# Fitting a minibinder to a PTS sugar transporter subunit IIB

The starting design is a 91-residue helical minibinder that sits against subunit IIB of a Leuconostoc PTS sugar transporter, mainly through its second and third helices.

Target: MAIKKIMLACDASATTPLLVATIEKAISAQDKNVMVFATTSPHIDDKILSEQPSIVLLAPQLAYLKGEVKAQTDQVGVPLAVIQLNDFNDMNGERILQLAERFMYR

Starting binder: SRRKRFSSSEFRALSKEIIREMKKAAKKGNEKKIFKALQKFVRLLDEFGELSDEASELLVEFFRPVVLEPELNEESFELLEELVEIVIEDN

The two are predicted to dock like this:
């Protein structure tokens, strides 16, 4: 059974790996069979194709891309959500994982 | 290019101040203050400039153990200080 992948799209070079680590901690603590990987905005389309994520999460700074990214995610049947600003600023990996799980299992 | 909000020497001074905050929090075992200092540090890094692949790998190597189990030792702080100098050289 293939592990499901959460894509995190975020352009903040130093913030992104810390945010990923908080999500990984939540995944491990809850024994979830998922993984998370990050990409930057120019690579969202390529990574959707190559990694086949079960959900795309946009950092709030990338919310302006939602319509553009939704066009592609709809074509491949992948859910899309924007991380709430307070969860992003708090780097709340538990809340971000909860957001992903809300949509990725359909 | 451009737009650094501050010089390399200002970045180094601010980084040392945040690392001092982390050291104090680590001595007291204050996990919340360690994490808050980490948040300050990543914001400082993002304000200063872009991270090379080398700097990014080092940052990930630092973050994974700290986020999972906030244990900071001399090796952890040496890694942070090395990262600061790599970021200055890269920008």
């Amino acid at each position: 059974m293939a592990i499901k992948k959460i894509m995190l799209a975020c352009d903040a070079s130093a913030t992104t790996p810390l945010l990923v680590a908080t999500i990984e901690k939540a995944i491990s603590a809850q024994d979830k069979n998922v993984m998370v990987f990050a990409t930057t905005s120019p690579h969202i389309d390529d990574k959707i194709l190559s990694e086949q994520p079960s959900i795309v999460l946009l950092a709030p700074q990338l919310a302006y891309l939602k319509g553009e990214v939704k066009a592609q995610t709809d074509q491949v049947g992948v859910p899309l959500a924007v991380i709430q600003l307070n969860d992003f600023n708090d780097m709340n990996g538990e809340r971000i994982l909860q957001l992903a799980e809300r949509f990725m299992y359909r | 290019s451009r737009r650094k909000r501050f010089s390399s020497s200002e970045f180094r001074a601010l980084s040392k101040e945040i690392i001092r905050e982390m050291k104090k929090a680590a001595k007291k075992g204050n996990e919340k203050k360690i994490f808050k200092a980490l948040q300050k540090f990543v914001r400082l890094l993002d304000e200063f400039g872009e991270l090379s692949d080398e700097a990014s790998e080092l940052l990930v190597e630092f973050f994974r153990p700290v986020v999972l189990e906030p244990e900071l030792n001399e090796e952890s702080f040496e890694l942070l200080e090395e990262l600061v100098e790599i970021v200055i050289e890269d920008n």

Binder helix 2 runs past target Ala12 to Leu18 and reaches Asn89 to Met91, while helix 3 follows the target from Ala14 to Lys25. All structures here are predicted, and every binding outcome is computed from them rather than measured. Each variant is built on and compared with the reference, the best design so far. Mutated positions always belong to the binder.

## 1. V42A

Val42, in helix 2, rests against target Ala14, Thr15 and Leu18. Would V42A help or hurt the interaction?

Prediction: Help. Ala42 touches only Ala14, and Val60 slips off target Pro17. A smaller side chain may let the helix settle more comfortably. This variant becomes the reference.

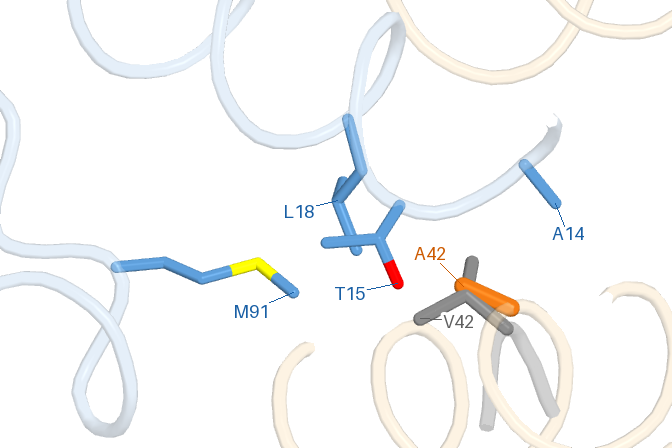
V42A beside target Ala14, Thr15, Leu18 and Met91, with the old side chain gray, the new one orange and target residues blue. In every panel, a dashed line is a polar contact in that particular model; some don't hold up in repeat predictions, and the text doesn't count them.

## 2. S15A

Ser15, in helix 1, has no lasting target contact. Suppose S15A were introduced: what would happen to binding?

Prediction: Probably little change. Alanine also stays clear of the target, and the reference stands.

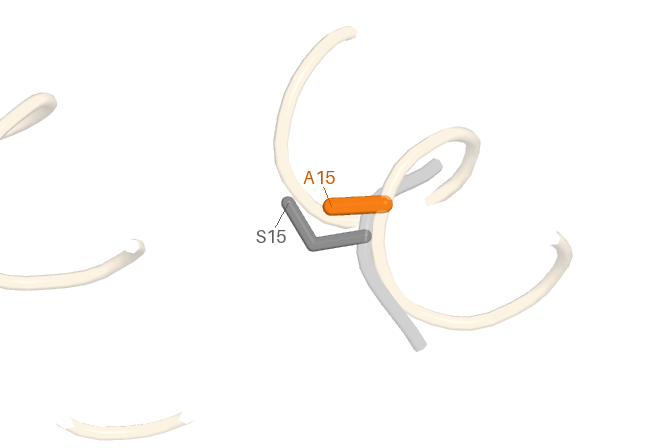
S15A, with no target residue close enough to draw.

## 3. L38A, A42R, F63H

Leu38 in helix 2 touches target Leu18, Ala42 touches Ala14, and Phe63 in helix 3 covers Pro17 and Leu18. How would these mutations affect the bound state?

Prediction: It is greatly destabilised, and no reliable pose emerges. Removing nonpolar surface while crowding in a charge could explain this, but the three effects cannot be separated.

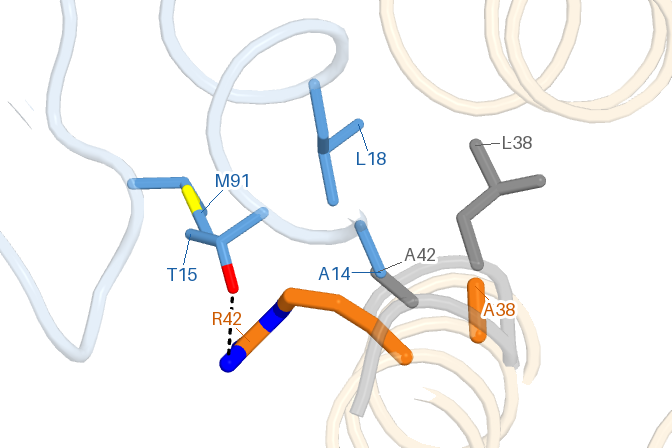
A42R and L38A near target Ala14, Thr15, Leu18 and Met91.

## 4. E85D

Glu85, in helix 4, makes no steady target contact. Would E85D mature affinity?

Prediction: No, affinity stays flat. Aspartate keeps the charge and likewise remains off the interface.

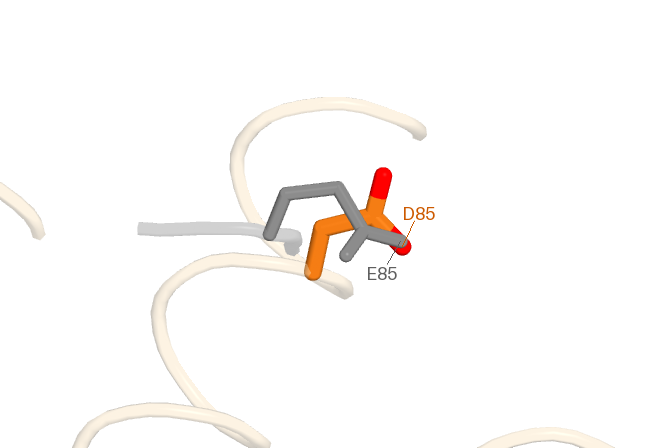
E85D, with no target residue in drawing range.

## 5. N30D, Q39I, E47F

Gln39, in helix 2, hydrogen-bonds to the target's Asn89 backbone and touches Met91. Loop residue Asn30 and helix 2 residue Glu47 lack steady contacts. What is the binding consequence?

Prediction: None. Ile39 lies against Asp90 and Met91, and Phe35 loses target Leu18. Arg43 gains hydrogen bonds to Asn89, perhaps replacing the one isoleucine cannot make.

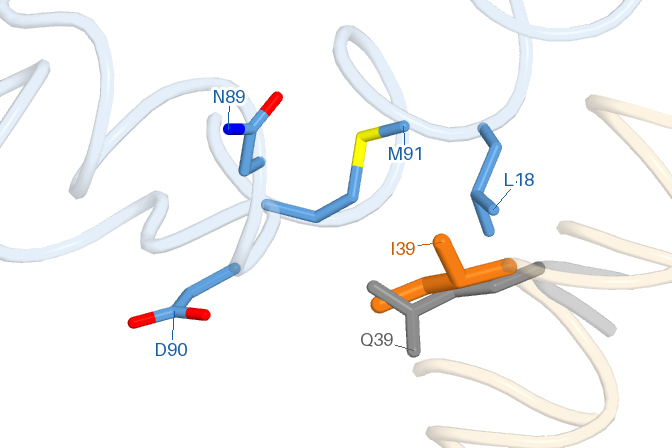
Q39I among target Leu18, Asn89, Asp90 and Met91.

## 6. L14R, F35L, E69K

Phe35, in helix 2, contacts target Leu18, Thr22 and Met91. Leu14 (helix 1) and Glu69 (a loop) stay off the interface. After these mutations, how well does the binder bind?

Prediction: Probably about as well as before. No new residue holds a contact, and Leu68 leaves target Lys25. The contacts do not explain this tolerance.

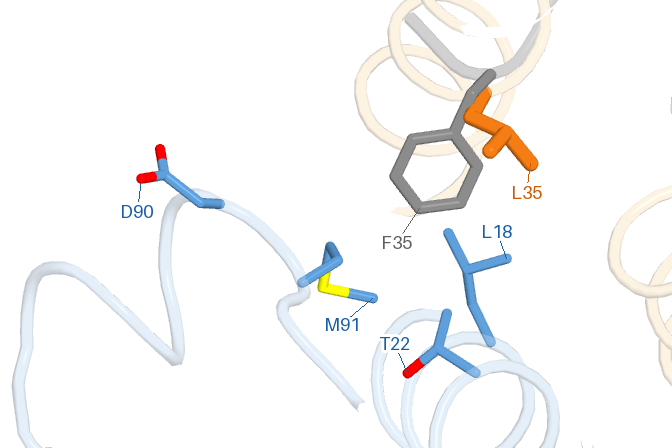
F35L near target Leu18, Thr22, Asp90 and Met91.

## 7. A42M

Ala42 touches only target Ala14. Would A42M help or hurt?

Prediction: Hurt, badly. Met42 reaches Leu18 as well as Ala14, and Val60 regains Pro17. Despite these added contacts, the site seems too tight for a larger side chain.

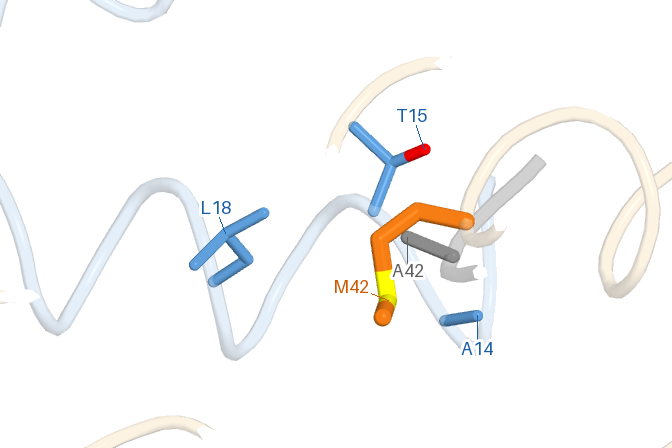
A42M beside target Ala14, Thr15 and Leu18.

## 8. E17K

Glu17, in helix 1, lies off the interface. Suppose E17K reversed its charge: what would happen to binding?

Prediction: Probably very little. Lys17 finds no partner, and Phe35 losing target Leu18 carries no evident cost.

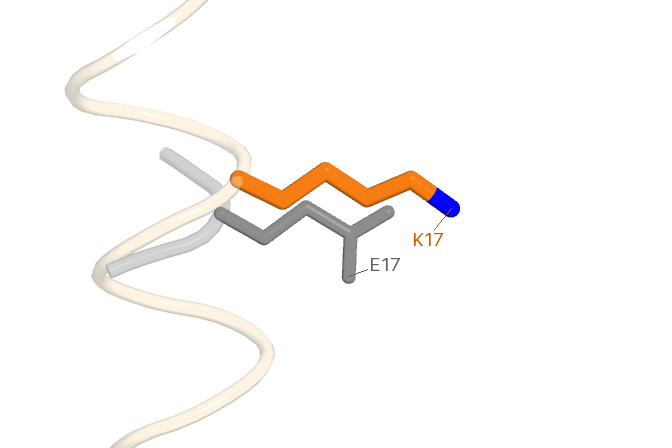
E17K, with no target residue near enough to show.

## 9. F35V

Phe35 spans target Leu18, Thr22 and Met91. How would you characterise the impact of F35V on the bound state?

Prediction: It is destabilised. Val35 holds none of those contacts, although Val60 regains Pro17. Leucine lost them too in a tolerated variant, so contacts alone cannot explain this. Valine's poorer fit in helices may contribute.

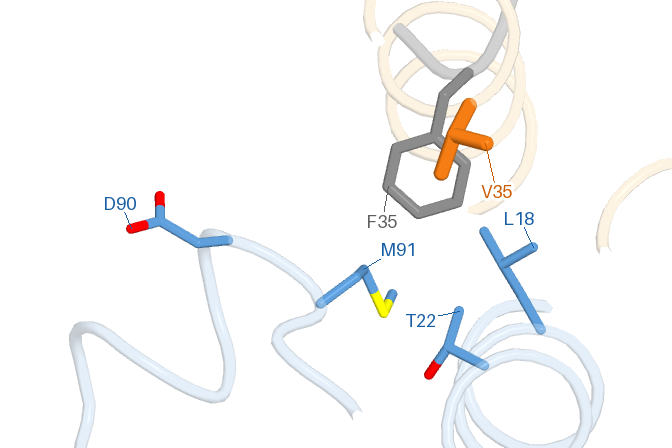
F35V near target Leu18, Thr22, Asp90 and Met91.

## 10. L38E, L45W, L59F

Leu38 meets target Leu18, Leu45 (helix 2) meets Ala14, and Leu59 (helix 3) meets Ala14 and Pro17. Would this combination mature affinity?

Prediction: No, it erodes affinity severely. Glu38 and Trp45 only graze their partners. Phe59 adds Leu18, but Phe35, Gln39 and Phe63 each lose a contact. A charge and two bulky rings together probably disrupt the nonpolar fit.

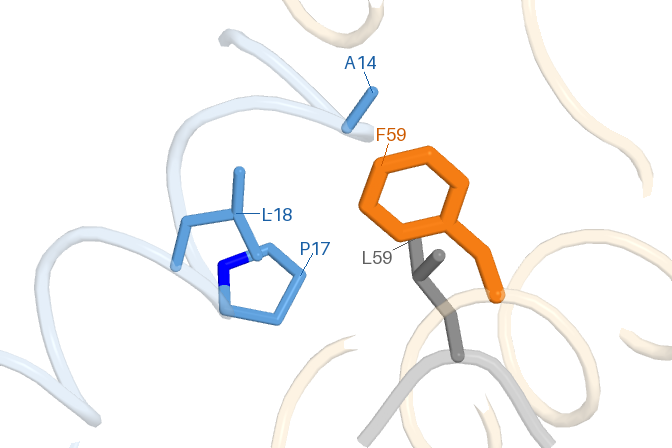
L59F beside target Ala14, Pro17 and Leu18.

## 11. L45Y

Leu45 lies against target Ala14. What verdict describes the binding consequence of L45Y?

Prediction: Decline. Tyr45 scarcely reaches Ala14, as with tryptophan, suggesting that large rings fit poorly here. Phe35 loses Leu18, while Arg43 gains a hydrogen bond to the Asn89 backbone.

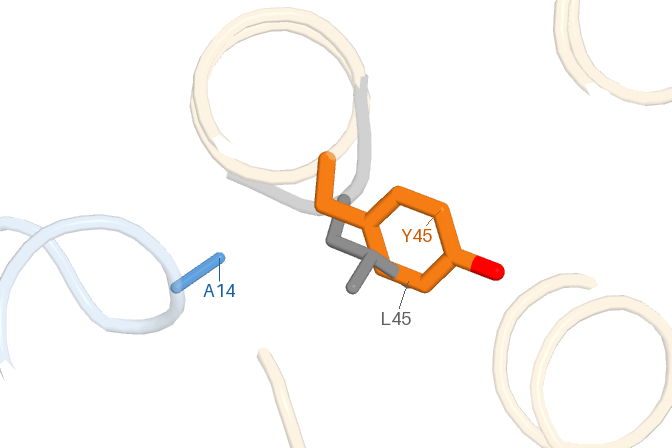
L45Y next to target Ala14.

## 12. R43Y, L45I, L51T

Arg43, in helix 2, brushes target Asn89. Leu45 touches Ala14, and loop residue Leu51 covers Ser13 and Ala14. After these mutations, how well does the binder bind?

Prediction: Probably far less well, with no dependable pose. Changing both leucines around Ala14 may undo its enclosure, though Tyr43 could also contribute.

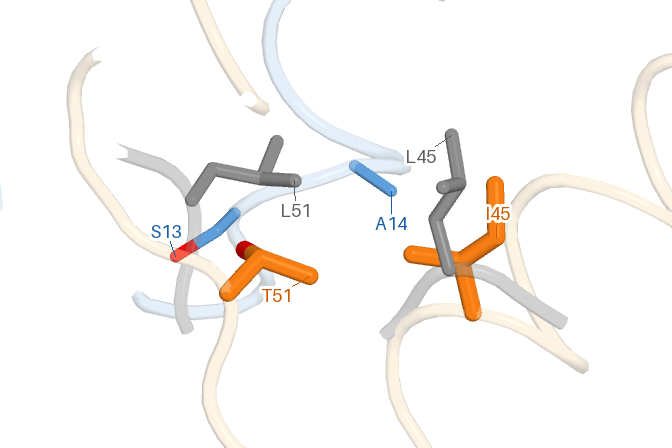
L51T and L45I near target Ser13 and Ala14.

## 13. A42V, L51T, R64N

Ala42 touches target Ala14, Leu51 covers Ser13 and Ala14, and Arg64 in helix 3 forms a salt bridge with Glu24. Would these mutations help or hurt?

Prediction: Hurt, greatly. Val42 touches Ala14 and Thr15, but Thr51 and Asn64 disengage. The pose shifts, with Ile86 now meeting Pro17 in place of Phe63. Losing holds at both ends of the site plausibly adds to the cost of restoring valine.

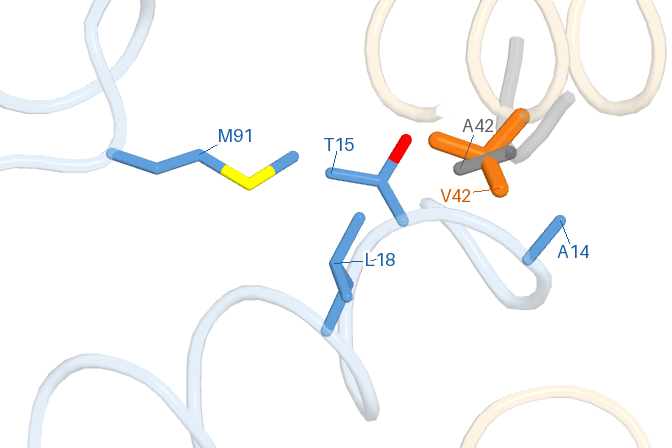
A42V beside target Ala14, Thr15, Leu18 and Met91.

## 14. D46W

Asp46, in helix 2, touches target Ala12 and Ala14 and hydrogen-bonds to the backbone of Ser13, Ala14 and Thr15, plus the Thr15 side chain. Suppose D46W were introduced: what would happen to binding?

Prediction: It would probably weaken drastically. Trp46 retains only Ala12. A carboxylate suits the exposed backbone NH groups where a target helix begins, and tryptophan cannot accept their hydrogen bonds.

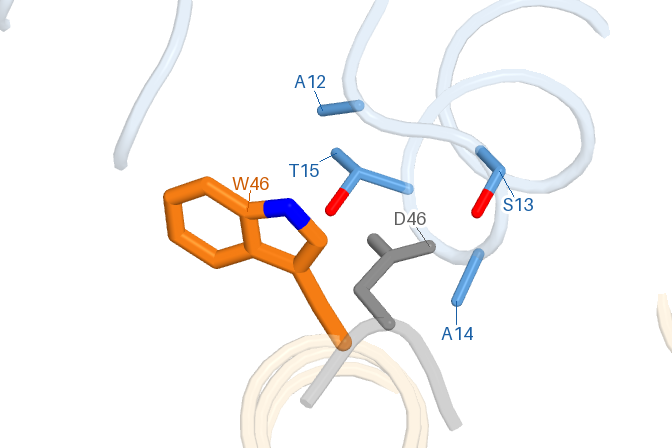
D46W beside target Ala12, Ser13, Ala14 and Thr15.

## 15. R64I

Arg64 pairs with target Glu24. How would R64I affect the bound state?

Prediction: It is strongly destabilised. Ile64 has no steady contact and Phe63 leaves Pro17, although Arg43 bonds to the Asn89 backbone. The salt bridge appears to secure helix 3.

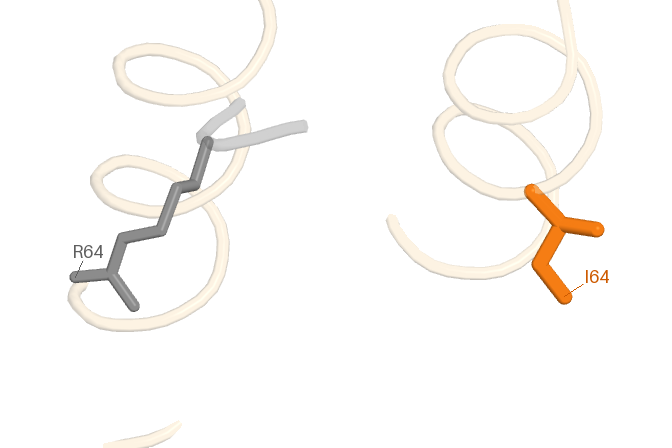
R64I, with the old binder overlaid on the new pose and no target residue close enough to draw.

## 16. L38A, A42L, L59Q

Leu38 contacts target Leu18, Ala42 contacts Ala14, and Leu59 contacts Ala14 and Pro17. Would these count as affinity-maturing mutations?

Prediction: No, affinity falls sharply. Ala38 disengages, Leu42 adds Leu18, and Gln59 trades Pro17 for a hydrogen bond to the Ala14 backbone. Helix 3 gains contacts elsewhere while Phe35 and Gln39 lose some. Crowding at 42 is again plausible, though not isolated here.

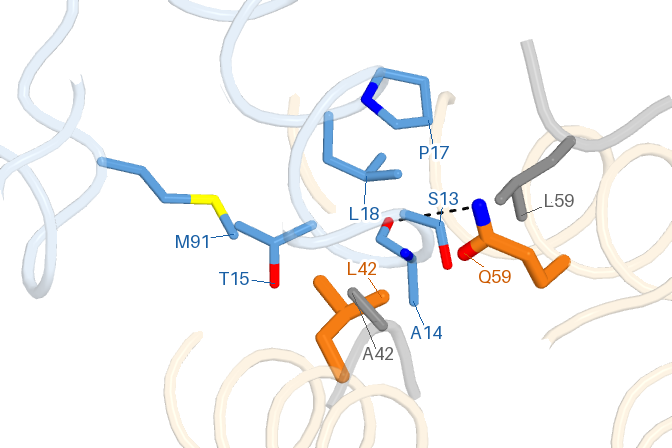
A42L and L59Q around target Ala14, Pro17 and Leu18.

## 17. Q39R, D46E, F63A

Gln39 engages target Asn89 and Met91, Asp46 grips Ala12 through Thr15, and Phe63 covers Pro17 and Leu18. What happens to binding?

Prediction: Decline. Arg39 touches Asp90 and Met91 without the Asn89 bond, and Ala63 keeps only Leu18. Glu46 preserves the hydrogen bonds except to Ser13, which may limit the damage. No mutation can be singled out.

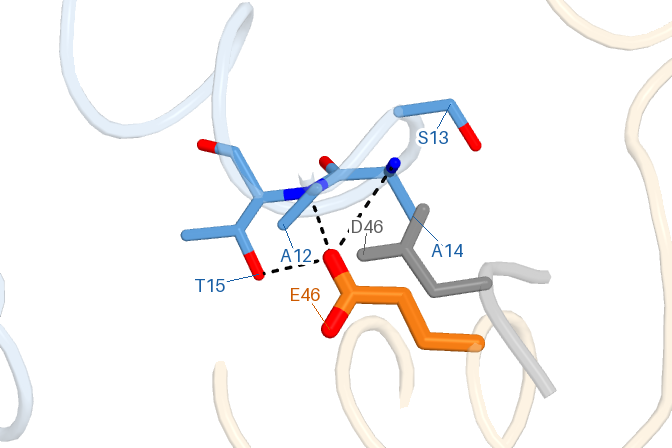
D46E beside target Ala12, Ser13, Ala14 and Thr15.

## 18. S8K, V60T, L68M

Ser8, in helix 1, has no steady contact. In helix 3, Val60 skims target Pro17 and Leu68 touches Lys25. After these mutations, how well does the binder bind?

Prediction: Probably better than before. Lys8 stays clear, Thr60 still skims Pro17, and Met68 reaches both Lys25 and Ser28. Methionine's reach may help, but the gain belongs to the trio, which is carried into the new reference.

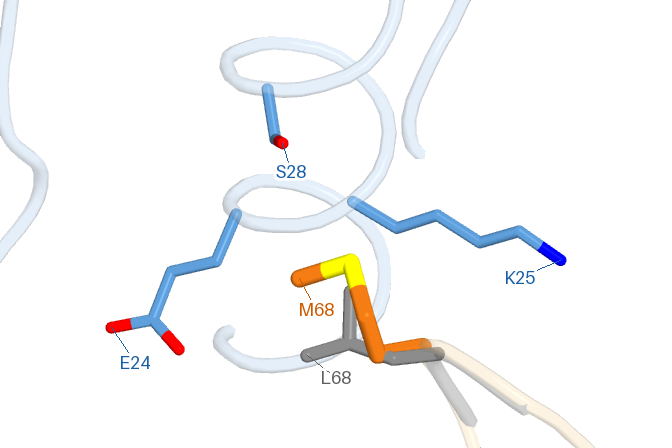
L68M near target Glu24, Lys25 and Ser28.

## 19. R5K, L38M, M68V

Loop residue Arg5 is off the interface, Leu38 touches target Leu18, and Met68 spans Lys25 and Ser28. Would these mutations help or hurt?

Prediction: Hurt. Lys5 stays clear and Met38 keeps Leu18, but Val68 loses Ser28 and hardly meets Lys25. Shortening position 68 is a plausible cause, though it is not tested alone.

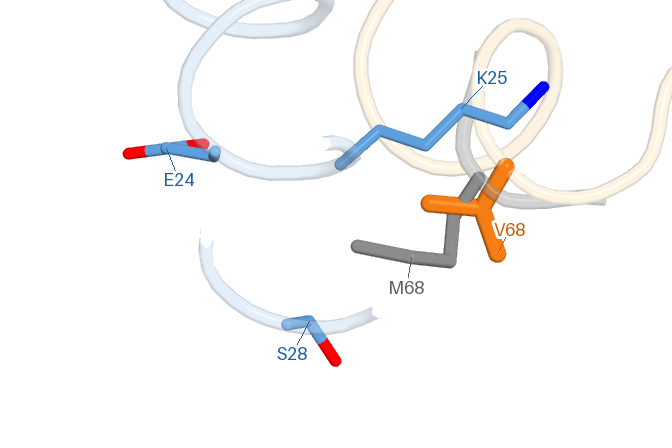
M68V near target Glu24, Lys25 and Ser28.

## The best design

Variant 18 is best overall. It carries S8K, V42A, V60T and L68M and is predicted to bind far better than the start, with a confidently modelled interface.

Final binder: SRRKRFSKSEFRALSKEIIREMKKAAKKGNEKKIFKALQKFARLLDEFGELSDEASELLTEFFRPVVMEPELNEESFELLEELVEIVIEDN

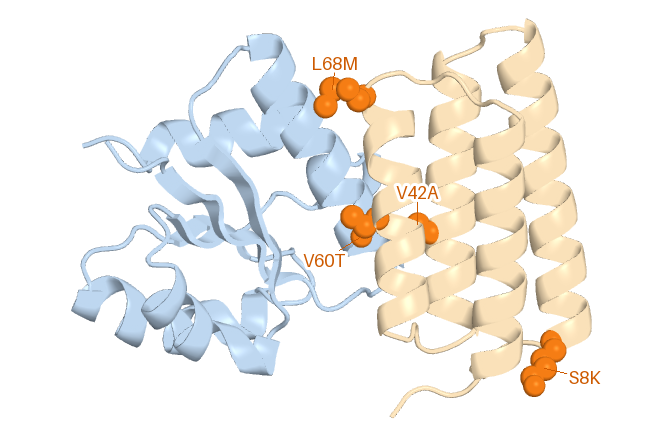
The final complex, with the target pale blue, the binder pale orange and side chains that differ from the start as orange spheres.

## What does this target want from a binder?

The predictions favor two polar anchors: aspartate at binder position 46 for target Ser13 to Thr15, and arginine at 64 for target Glu24. Between them they favor a snug nonpolar surface over target Ala14, Pro17 and Leu18. That means a small alanine at 42 and leucine at 45, supported by Leu38, Leu51, Leu59 and Phe63, whose roles are tested only in combinations.

At the edges, the best model keeps Phe35 near target Met91, Val67 against Ala21, Thr22 and Lys25, and a long side chain at 68 reaching Ser28. Position 39 seems more forgiving, and the mutations tried alone away from the interface change little.

The predictions argue against bulk at 42, large rings at 45, valine at 35 and the loss of either polar anchor. Extra contacts do not by themselves improve predicted binding.